# Substitutions in a minibinder against a Kingdonia uniflora Myb/SANT-like protein

The binder covers a mostly helical surface on a Myb/SANT-like domain-containing protein from Kingdonia uniflora, where a hydrophobic patch near the end of the sequence shown is bordered by polar and charged residues. The binder has 66 residues and presents two helices joined by a loop. All structures are computed, and every verdict on binding comes from a predicted score for the interface, not a measurement.

Target sequence: MPPKNKKVRQDPSQDTPKHAKQLNGEMLHTYLALCKRELDTSKDAGSGLSKASWAKIREEYNAKFNITREPKYFSNVWFYQKAKYNAWTWLLRRTRNGFNAETRTFHLPPEEWDALIKINENVSTFRKGGLLHEDLMEAILQTEWLLNMFEVY

Starting binder: MSEEMTEEDKEIAKIIKEAMKILEKIMKVLFKEKRKNGELREELDEILMPLYKIYMELDFRLEELQ

Predicted complex (target, then binder):
């Protein structure tokens, strides 16, 4: 039986993995733009955004949308957006058949989707469209990777 | 399913690793310059982004060989 309803937290306002996967385009763009800004201005060592940076992202995000998201929500979104981007680049490298470069979407027969998803389940979301905010996501991951690789804080 | 590397594949992988190390050095210098003195020289991304993309493609190719 798959685990459901984590017994520790049942509050709908908790930042569950499900909520982090379901950001709309504007909310996701705002989140990513805040992360990008903090990465560009960060002086901290290490691969991630600092505790201070996460606090600023949380405060500004919550204020903009007049909502209350707890710190775990922001780390969950970070995790899932990186996983989606990695699946997207994996897909782009696996196949260019059925790829529409103008829309940046894949149009594959169901059996090809089934085969790809069996290998990498994270690509299933791309049956419905490409990666939202691909350029911004790429800029973020490039910056994070360079910060990690070179320790140039 | 494992596929054993040929001697040709091993030589190609070696060359790719050497190229990736050179790219790392170039990107390091440019990234430090991009962030120098607390100012963000975003124009350097015109060079950094293509280099990063090439590096990632080489890394992918290396994974295919190994």
């Amino acid at each position: 039986m798959p685990p459901k309803n984590k017994k520790v937290r049942q509050d709908p306002s908790q930042d569950t993995p499900k909520h982090a996967k379901q950001l709309n385009g504007e909310m996701l763009h705002t989140y990513l733009a805040l992360c990008k800004r903090e990465l560009d201005t960060s002086k901290d060592a290490g691969s991630g955004l600092s505790k201070a940076s996460w606090a600023k992202i949380r405060e500004e995000y919550n204020a903009k949308f007049n909502i209350t998201r707890e710190p775990k929500y922001f780390s969950n979104v970070w995790f899932y957006q990186k996983a989606k981007y990695n699946a997207w680049t994996w897909l782009l490298r696996r196949t260019r058949n059925g790829f529409n470069a103008e829309t940046r979407t894949f149009h594959l027969p169901p059996e090809e989707w089934d085969a790809l998803i069996k290998i990498n389940e994270n690509v299933s979301t791309f049956r419905k469209g490409g990666l939202l905010h691909e350029d911004l996501m790429e800029a973020i991951l490039q910056t994070e990777w360079l910060l990690n690789m070179f320790e140039v804080y | 399913m494992s596929e054993e590397m040929t001697e040709e594949d091993k030589e190609i992988a070696k060359i790719i690793k050497e190229a990736m190390k050179i790219l790392e050095k170039i990107m390091k210098v440019l990234f430090k310059e991009k962030r120098k003195n607390g100012e963000l020289r975003e124009e350097l991304d015109e060079i950094l982004m293509p280099l990063y993309k090439i590096y990632m493609e080489l890394d992918f190719r290396l994974e295919e060989l190994q």

Each round makes substitutions in the template, the best binder so far, and is judged against it. Substitutions are carried forward only where stated.

Round 1. Methionine 49 to threonine, lysine 53 to arginine and glutamate 57 to aspartate alter helix 2. Met49 rests against target Glu138, Ala139 and Gln142, Lys53 forms a salt bridge with target Glu138, and Glu57 grazes target Arg93. Predicted affinity falls sharply. The variant cannot be placed reliably, and no single substitution can be blamed.

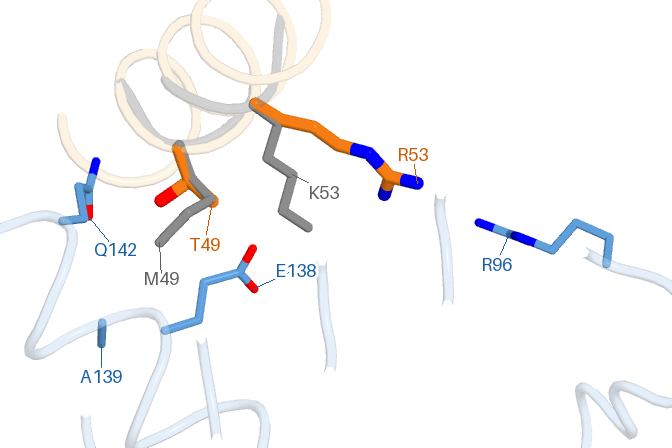
Methionine 49 to threonine and lysine 53 to arginine, overlaid on the template pose near target Glu138 and Gln142, with old side chains gray, new ones orange and target residues blue. Dashes in these pictures mark polar contacts in a single prediction; only those that persist from model to model count as bonds in the text.

Round 2. Tyrosine 52 to leucine replaces a helix 2 ring lying against target Gln142 and Trp145. The variant is far inferior by the score. No dependable binding mode emerges, suggesting that a smaller aliphatic group cannot replace the broad ring here.

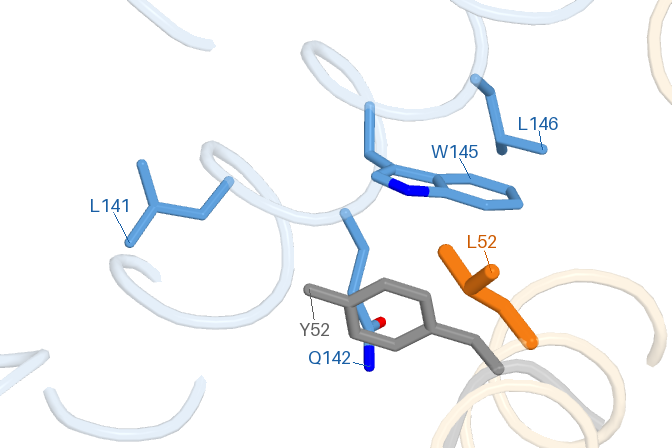
Tyrosine 52 to leucine, beside target Gln142, Trp145 and Leu146.

Round 3. Phenylalanine 60 to glutamate changes a helix 2 residue that leans on target Arg93. Predicted affinity falls, and the binder's placement becomes uncertain. Although glutamate could in principle pair with arginine, an aromatic face appears to suit this spot better.

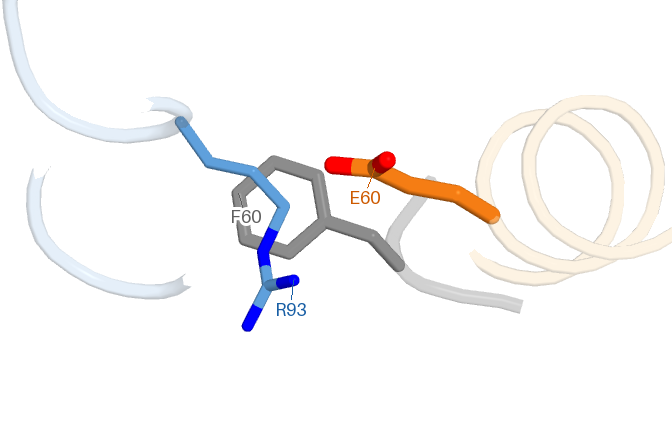
Phenylalanine 60 to glutamate, next to target Arg93.

Round 4. Arginine 35 to threonine shortens a helix 1 side chain that hydrogen-bonds to the backbone of target Leu39, Asp40 and Ser42. A large fall in predicted affinity follows. The complex is poorly defined, probably because threonine cannot reproduce arginine's reach and multiple hydrogen-bond donors.

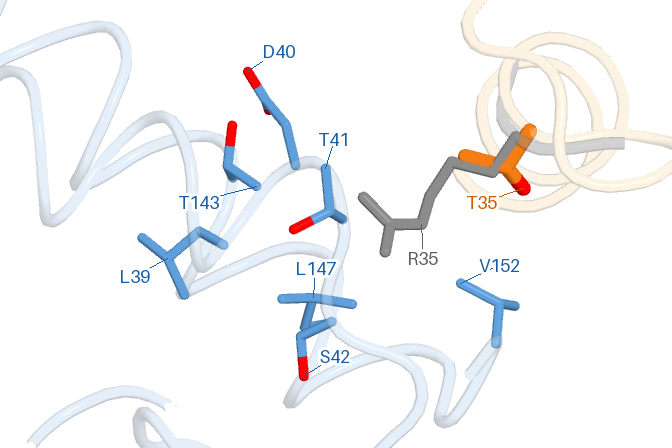
Arginine 35 to threonine, overlaid on the template pose near target Leu39, Asp40 and Ser42.

Round 5. Glutamate 24 to phenylalanine and lysine 28 to threonine in helix 1 accompany tyrosine 55 to methionine in helix 2. Glu24 brushes target Met149 and Phe150, Lys28 contacts target Phe150, and Tyr55 meets target Trp145. The result is inferior by the score. Phe24 now lies against target Trp145, Met149 and Tyr153, and the other two positions keep their partners. Binder Lys34 approaches the similarly charged target Lys36, but the contacts do not clearly explain the loss.

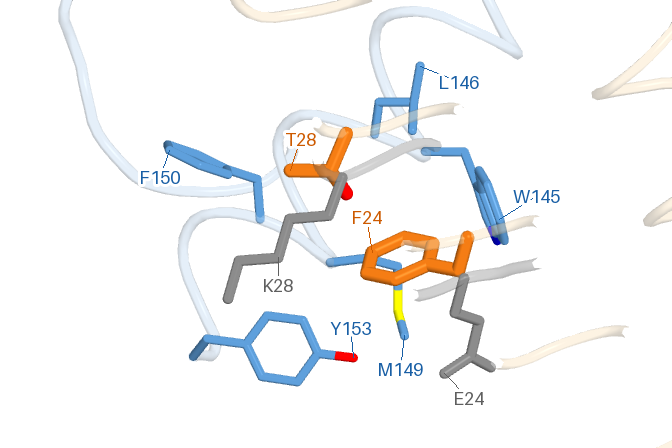
Glutamate 24 to phenylalanine and lysine 28 to threonine, with target Trp145, Met149, Phe150 and Tyr153.

Round 6. Glutamate 24 to arginine and glutamate 57 to aspartate change two marginal contacts, the first with target Met149 and Phe150, the second with target Arg93. Predicted affinity rises, and this variant becomes the template. Arg24 only skims target Trp145 and Met149, while Asp57 forms a salt bridge with target Arg93 and binder Lys53 settles against target Glu138. The new bridge may help, though neither substitution is isolated.

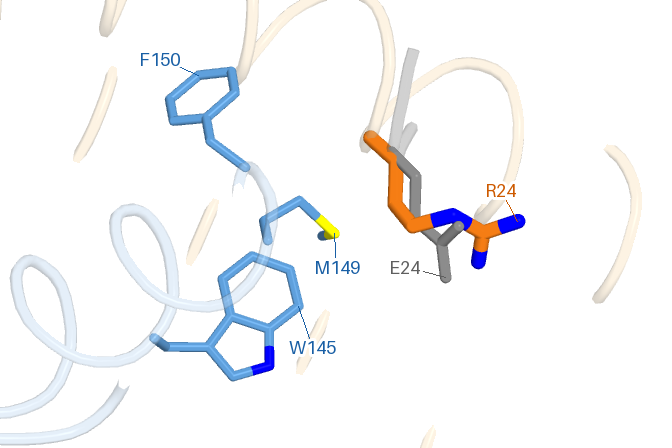
Glutamate 24 to arginine, near target Trp145, Met149 and Phe150.

Round 7. Lysine 28 to leucine, phenylalanine 31 to histidine and phenylalanine 60 to tyrosine come together. Lys28 touches target Phe150, Phe31 in helix 1 covers target Leu146 and Leu147, and Phe60 meets target Arg93. By the score, the variant is greatly inferior. It has no reliable placement; polar histidine facing two leucines is one possible cause.

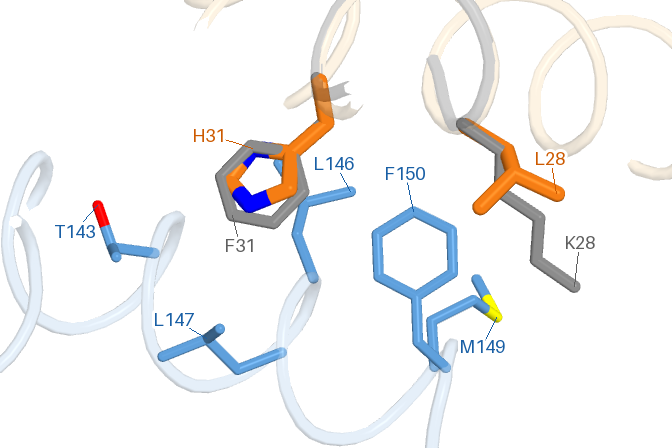
Phenylalanine 31 to histidine and lysine 28 to leucine, overlaid on the template pose near target Leu146, Leu147 and Phe150.

Round 8. Phenylalanine 31 to tyrosine is paired with leucine 40 to tyrosine. Phe31 sits on target Leu146 and Leu147, and Leu40, in the binder's loop, on target Asp40. Predicted affinity falls steeply. With no trustworthy pose, a hydroxyl against the leucines and extra bulk in the loop both remain possible explanations.

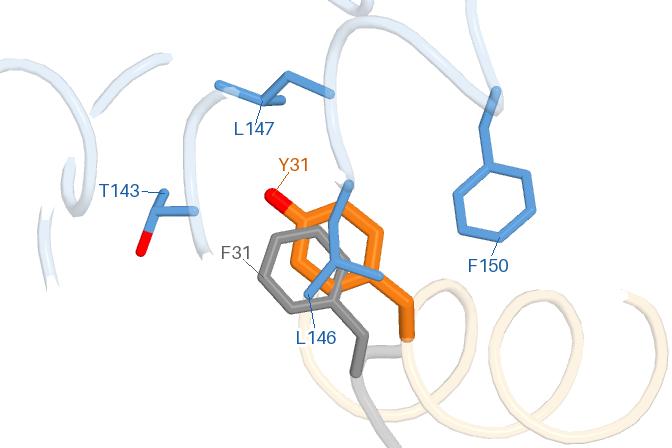
Phenylalanine 31 to tyrosine, facing target Leu146, Leu147 and Phe150.

Round 9. The substitutions are lysine 28 to tyrosine, phenylalanine 31 to tyrosine and methionine 49 to tyrosine. On the target, the first position touches Phe150, the second Leu146 and Leu147, and the third Glu138, Ala139 and Gln142. The combination proves far inferior by the score. Tyr28 adds target Tyr153 and Tyr31 adds target Phe150, whereas Tyr49 retains only target Gln142. Lost packing at position 49 or the hydroxyl at 31 may outweigh the added aromatic contacts.

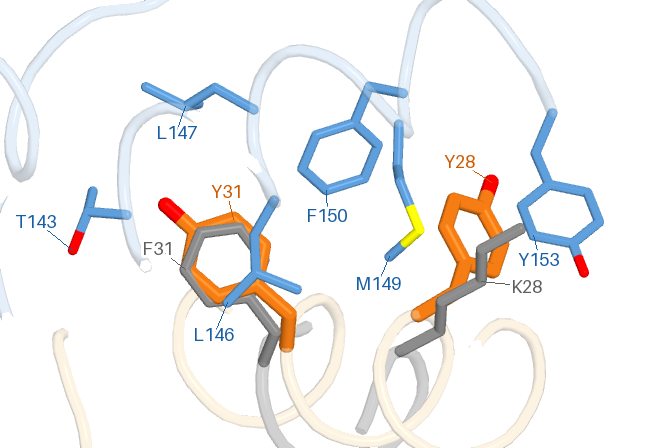
Phenylalanine 31 to tyrosine and lysine 28 to tyrosine, with target Leu146, Leu147, Phe150 and Tyr153.

Round 10. Leucine 40 to valine joins leucine 48 to isoleucine and tyrosine 52 to valine. Leu40 contacts target Asp40, Leu48 in helix 2 grazes target Gln142 and Leu146, and Tyr52 covers target Gln142 and Trp145. Predicted affinity falls. Val40 and Val52 keep those partners, Val52 adds target Leu146, and Ile48 only brushes that leucine. Binder Met49 and Lys53 lose their packing against target Glu138, so helix 2 may sit less snugly.

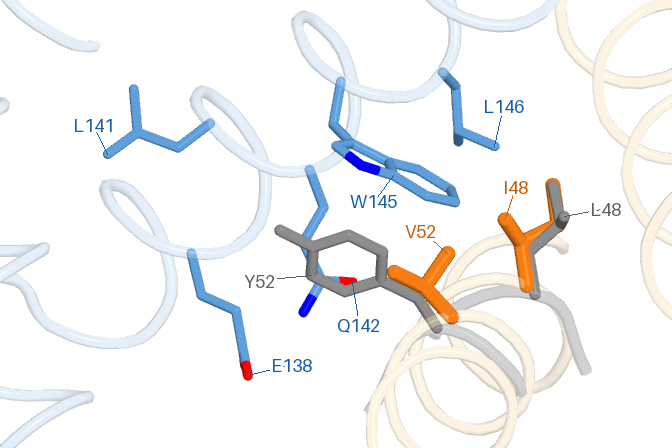
Tyrosine 52 to valine and leucine 48 to isoleucine, near target Gln142, Trp145 and Leu146.

Round 11. Methionine 49 to threonine is made alone, at the position touching target Glu138, Ala139 and Gln142. The variant is superior by the score and becomes the template. Thr49 trades that packing for a hydrogen bond to target Gln142, suggesting that a small hydroxyl side chain better suits this polar edge.

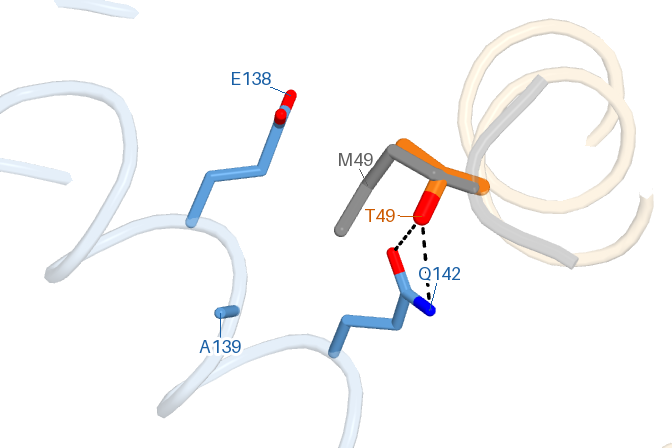
Methionine 49 to threonine, beside target Glu138, Ala139 and Gln142.

Round 12. Leucine 48 to glutamine alters a residue in light contact with target Gln142 and Leu146. There is a fall in predicted affinity. Gln48 presses against target Leu146, but binder Met27 in helix 1 loses its contact with that leucine. Exchanging a hydrophobic neighbour for a polar one is probably unfavorable there.

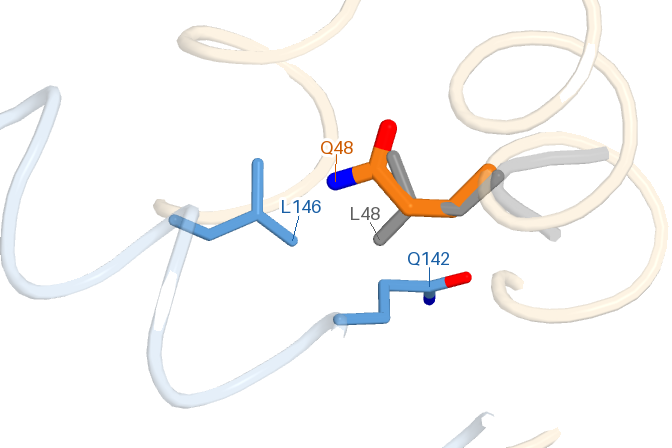
Leucine 48 to glutamine, with target Gln142 and Leu146.

Round 13. Glutamate 42 to methionine removes a helix 2 negative charge close to the likewise negative target Asp40. The design is much inferior by the score. Its pose is unresolved, and the contacts offer no explanation, since relieving repulsion would be expected to help.

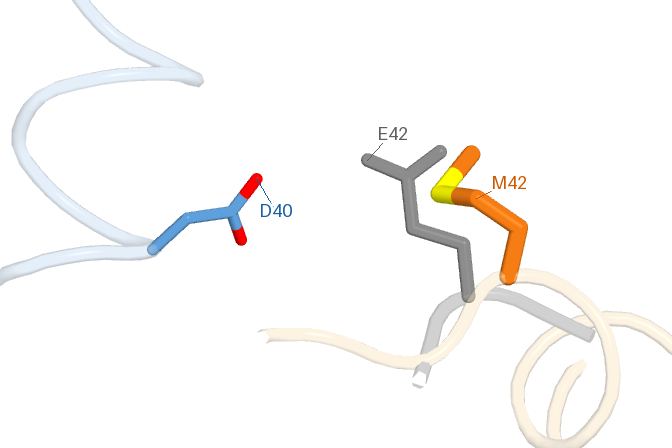
Glutamate 42 to methionine, overlaid on the template pose near target Asp40.

Round 14. Lysine 21 to alanine in helix 1 and arginine 41 to lysine in the loop accompany lysine 53 to arginine. Only Lys53 has a steady partner, target Glu138, through packing and a salt bridge. Predicted affinity rises, and all three substitutions enter the template. Arg53 keeps both interactions, Ala21 and Lys41 make no lasting contact, and binder Arg24 now rests on target Met149. That packing may contribute, but no one substitution can be credited.

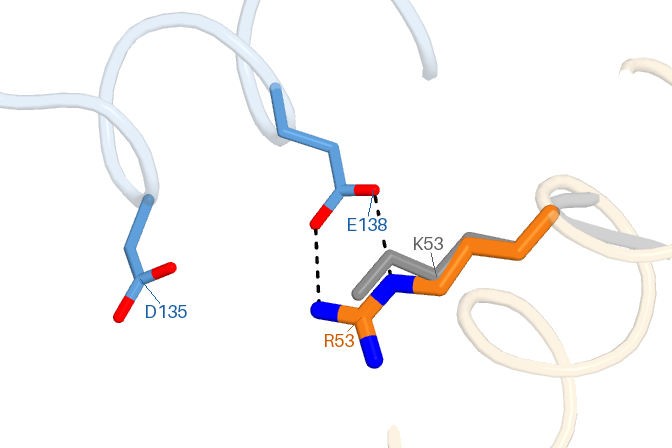
Lysine 53 to arginine, near target Asp135 and Glu138.

Round 15. Arginine 24 to threonine and arginine 35 to leucine both change helix 1. Arg24 lies against target Met149, and Arg35 bonds to the backbone of target Leu39, Asp40 and Ser42. By the score, this pair is inferior. Thr24 scarcely reaches target Met149, Leu35 has no stable partner, and binder Lys34 is no longer near target Lys36. As in round 4, losing the backbone hydrogen bonds is a likely cost.

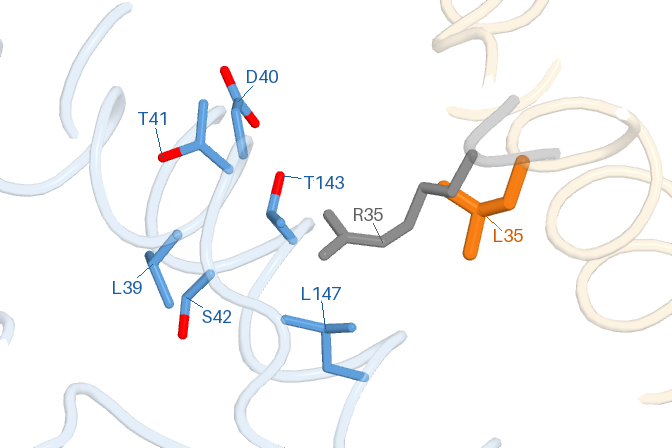
Arginine 35 to leucine, with target Leu39, Asp40 and Ser42.

Round 16. Leucine 40 to phenylalanine and arginine 53 to leucine affect, respectively, a contact with target Asp40 and the salt bridge to target Glu138. Predicted affinity falls a long way. Both new residues touch the same partners, but the bridge disappears, as does the packing of binder Arg24 against target Met149. These losses may outweigh the separation of two like-charge pairs elsewhere.

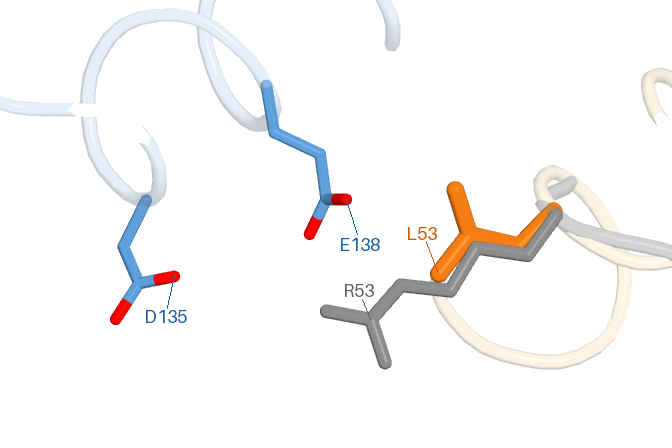
Arginine 53 to leucine, beside target Asp135 and Glu138.

Round 17. Arginine 24 to tryptophan, lysine 34 to tyrosine and tyrosine 55 to leucine replace the neighbours of target Met149, Lys36 and Trp145, respectively. The outcome is far inferior by the score. No credible pose is obtained, so the effects cannot be separated.

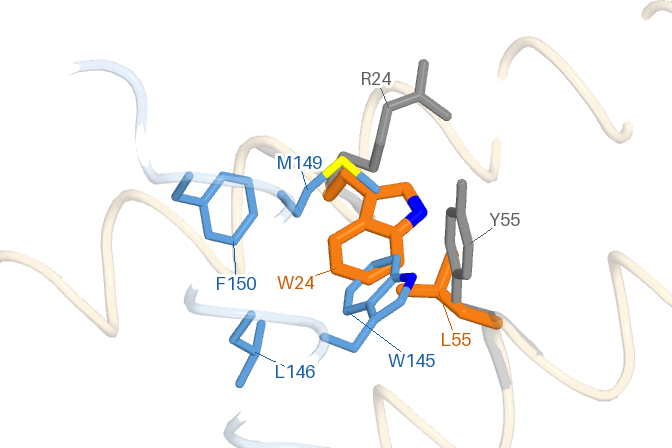
Arginine 24 to tryptophan and tyrosine 55 to leucine, overlaid on the template pose near target Trp145 and Met149.

Round 18. Lysine 34 to alanine removes a helix 1 positive charge near target Lys36. Predicted affinity falls heavily. Ala34 makes no steady contact, the binder shifts, and its Glu42 moves away from target Asp40. The lysine may help maintain the binding geometry, although its contacts do not show how.

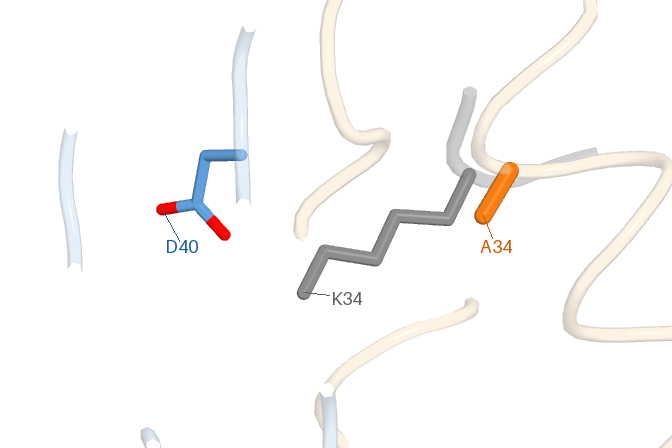
Lysine 34 to alanine, shown with target Asp40.

Round 19. Tyrosine 52 to valine and tyrosine 55 to arginine replace two rings on target Trp145, the first also touching target Gln142. The variant is greatly inferior by the score. Its position on the target is undetermined, plausibly because the tryptophan loses both aromatic partners.

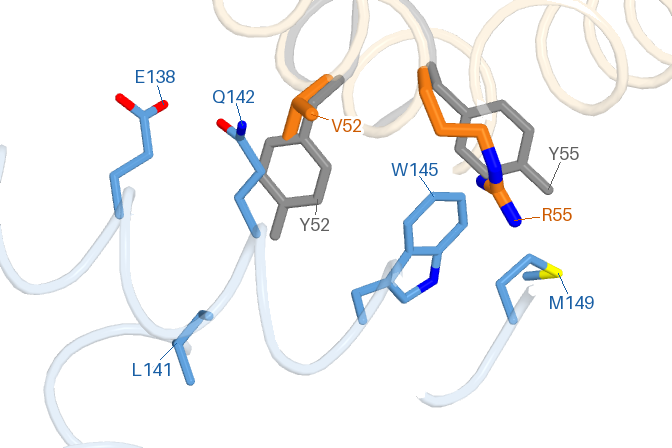
Tyrosine 52 to valine and tyrosine 55 to arginine, overlaid on the template pose near target Gln142 and Trp145.

The best design is the template from round 14, which has a confidently predicted interface and is far superior to the start by the score. It carries Ala21, Arg24, Lys41, Thr49, Arg53 and Asp57. The last three together sharply lower predicted affinity in round 1, so their effect appears to depend on the surrounding sequence.

Final binder: MSEEMTEEDKEIAKIIKEAMAILRKIMKVLFKEKRKNGELKEELDEILTPLYRIYMDLDFRLEELQ

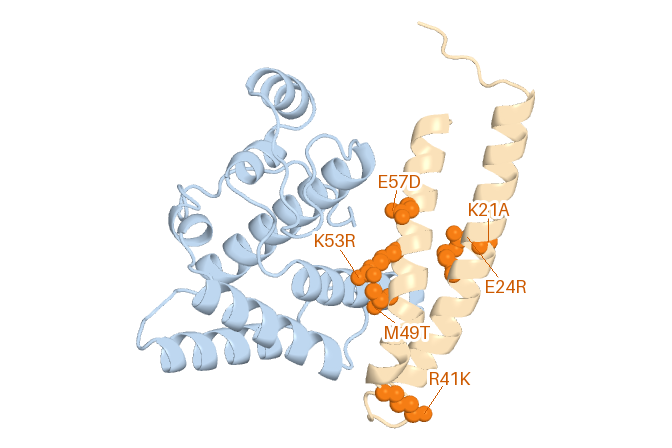
The final complex, with the target pale blue, the binder pale orange and side chains that differ from the start as orange spheres.

The predictions favor a hydrophobic, largely aromatic centre, with binder Met27, Phe31, Tyr52, Tyr55 and Met56 covering target Trp145, Leu146, Leu147 and Phe150. Alongside it, binder Arg24 and Lys28 lay long side chains against target Met149 and Phe150. At the rim, they favor arginine at binder position 35 for the backbone of target Leu39, Asp40 and Ser42, leucine at 40 against target Asp40, a small hydrogen-bonding residue at 49 for target Gln142, and a positive charge at 53 for target Glu138. Target Arg93 is met by aspartate at 57 and an aromatic ring at 60. Among these preferences, single substitutions support those at 35, 49, 52 and 60; the others rest on combined substitutions or modelled contacts.

The predictions disfavor replacing the binder's ring at 52 with aliphatic groups, shortening Arg35, and adding polarity at 48 or, less certainly, at 31. They also favor keeping binder Lys34 and Glu42 despite their like-charged neighbours: neither removing an apparent repulsion nor adding contacts reliably raises predicted affinity on this surface.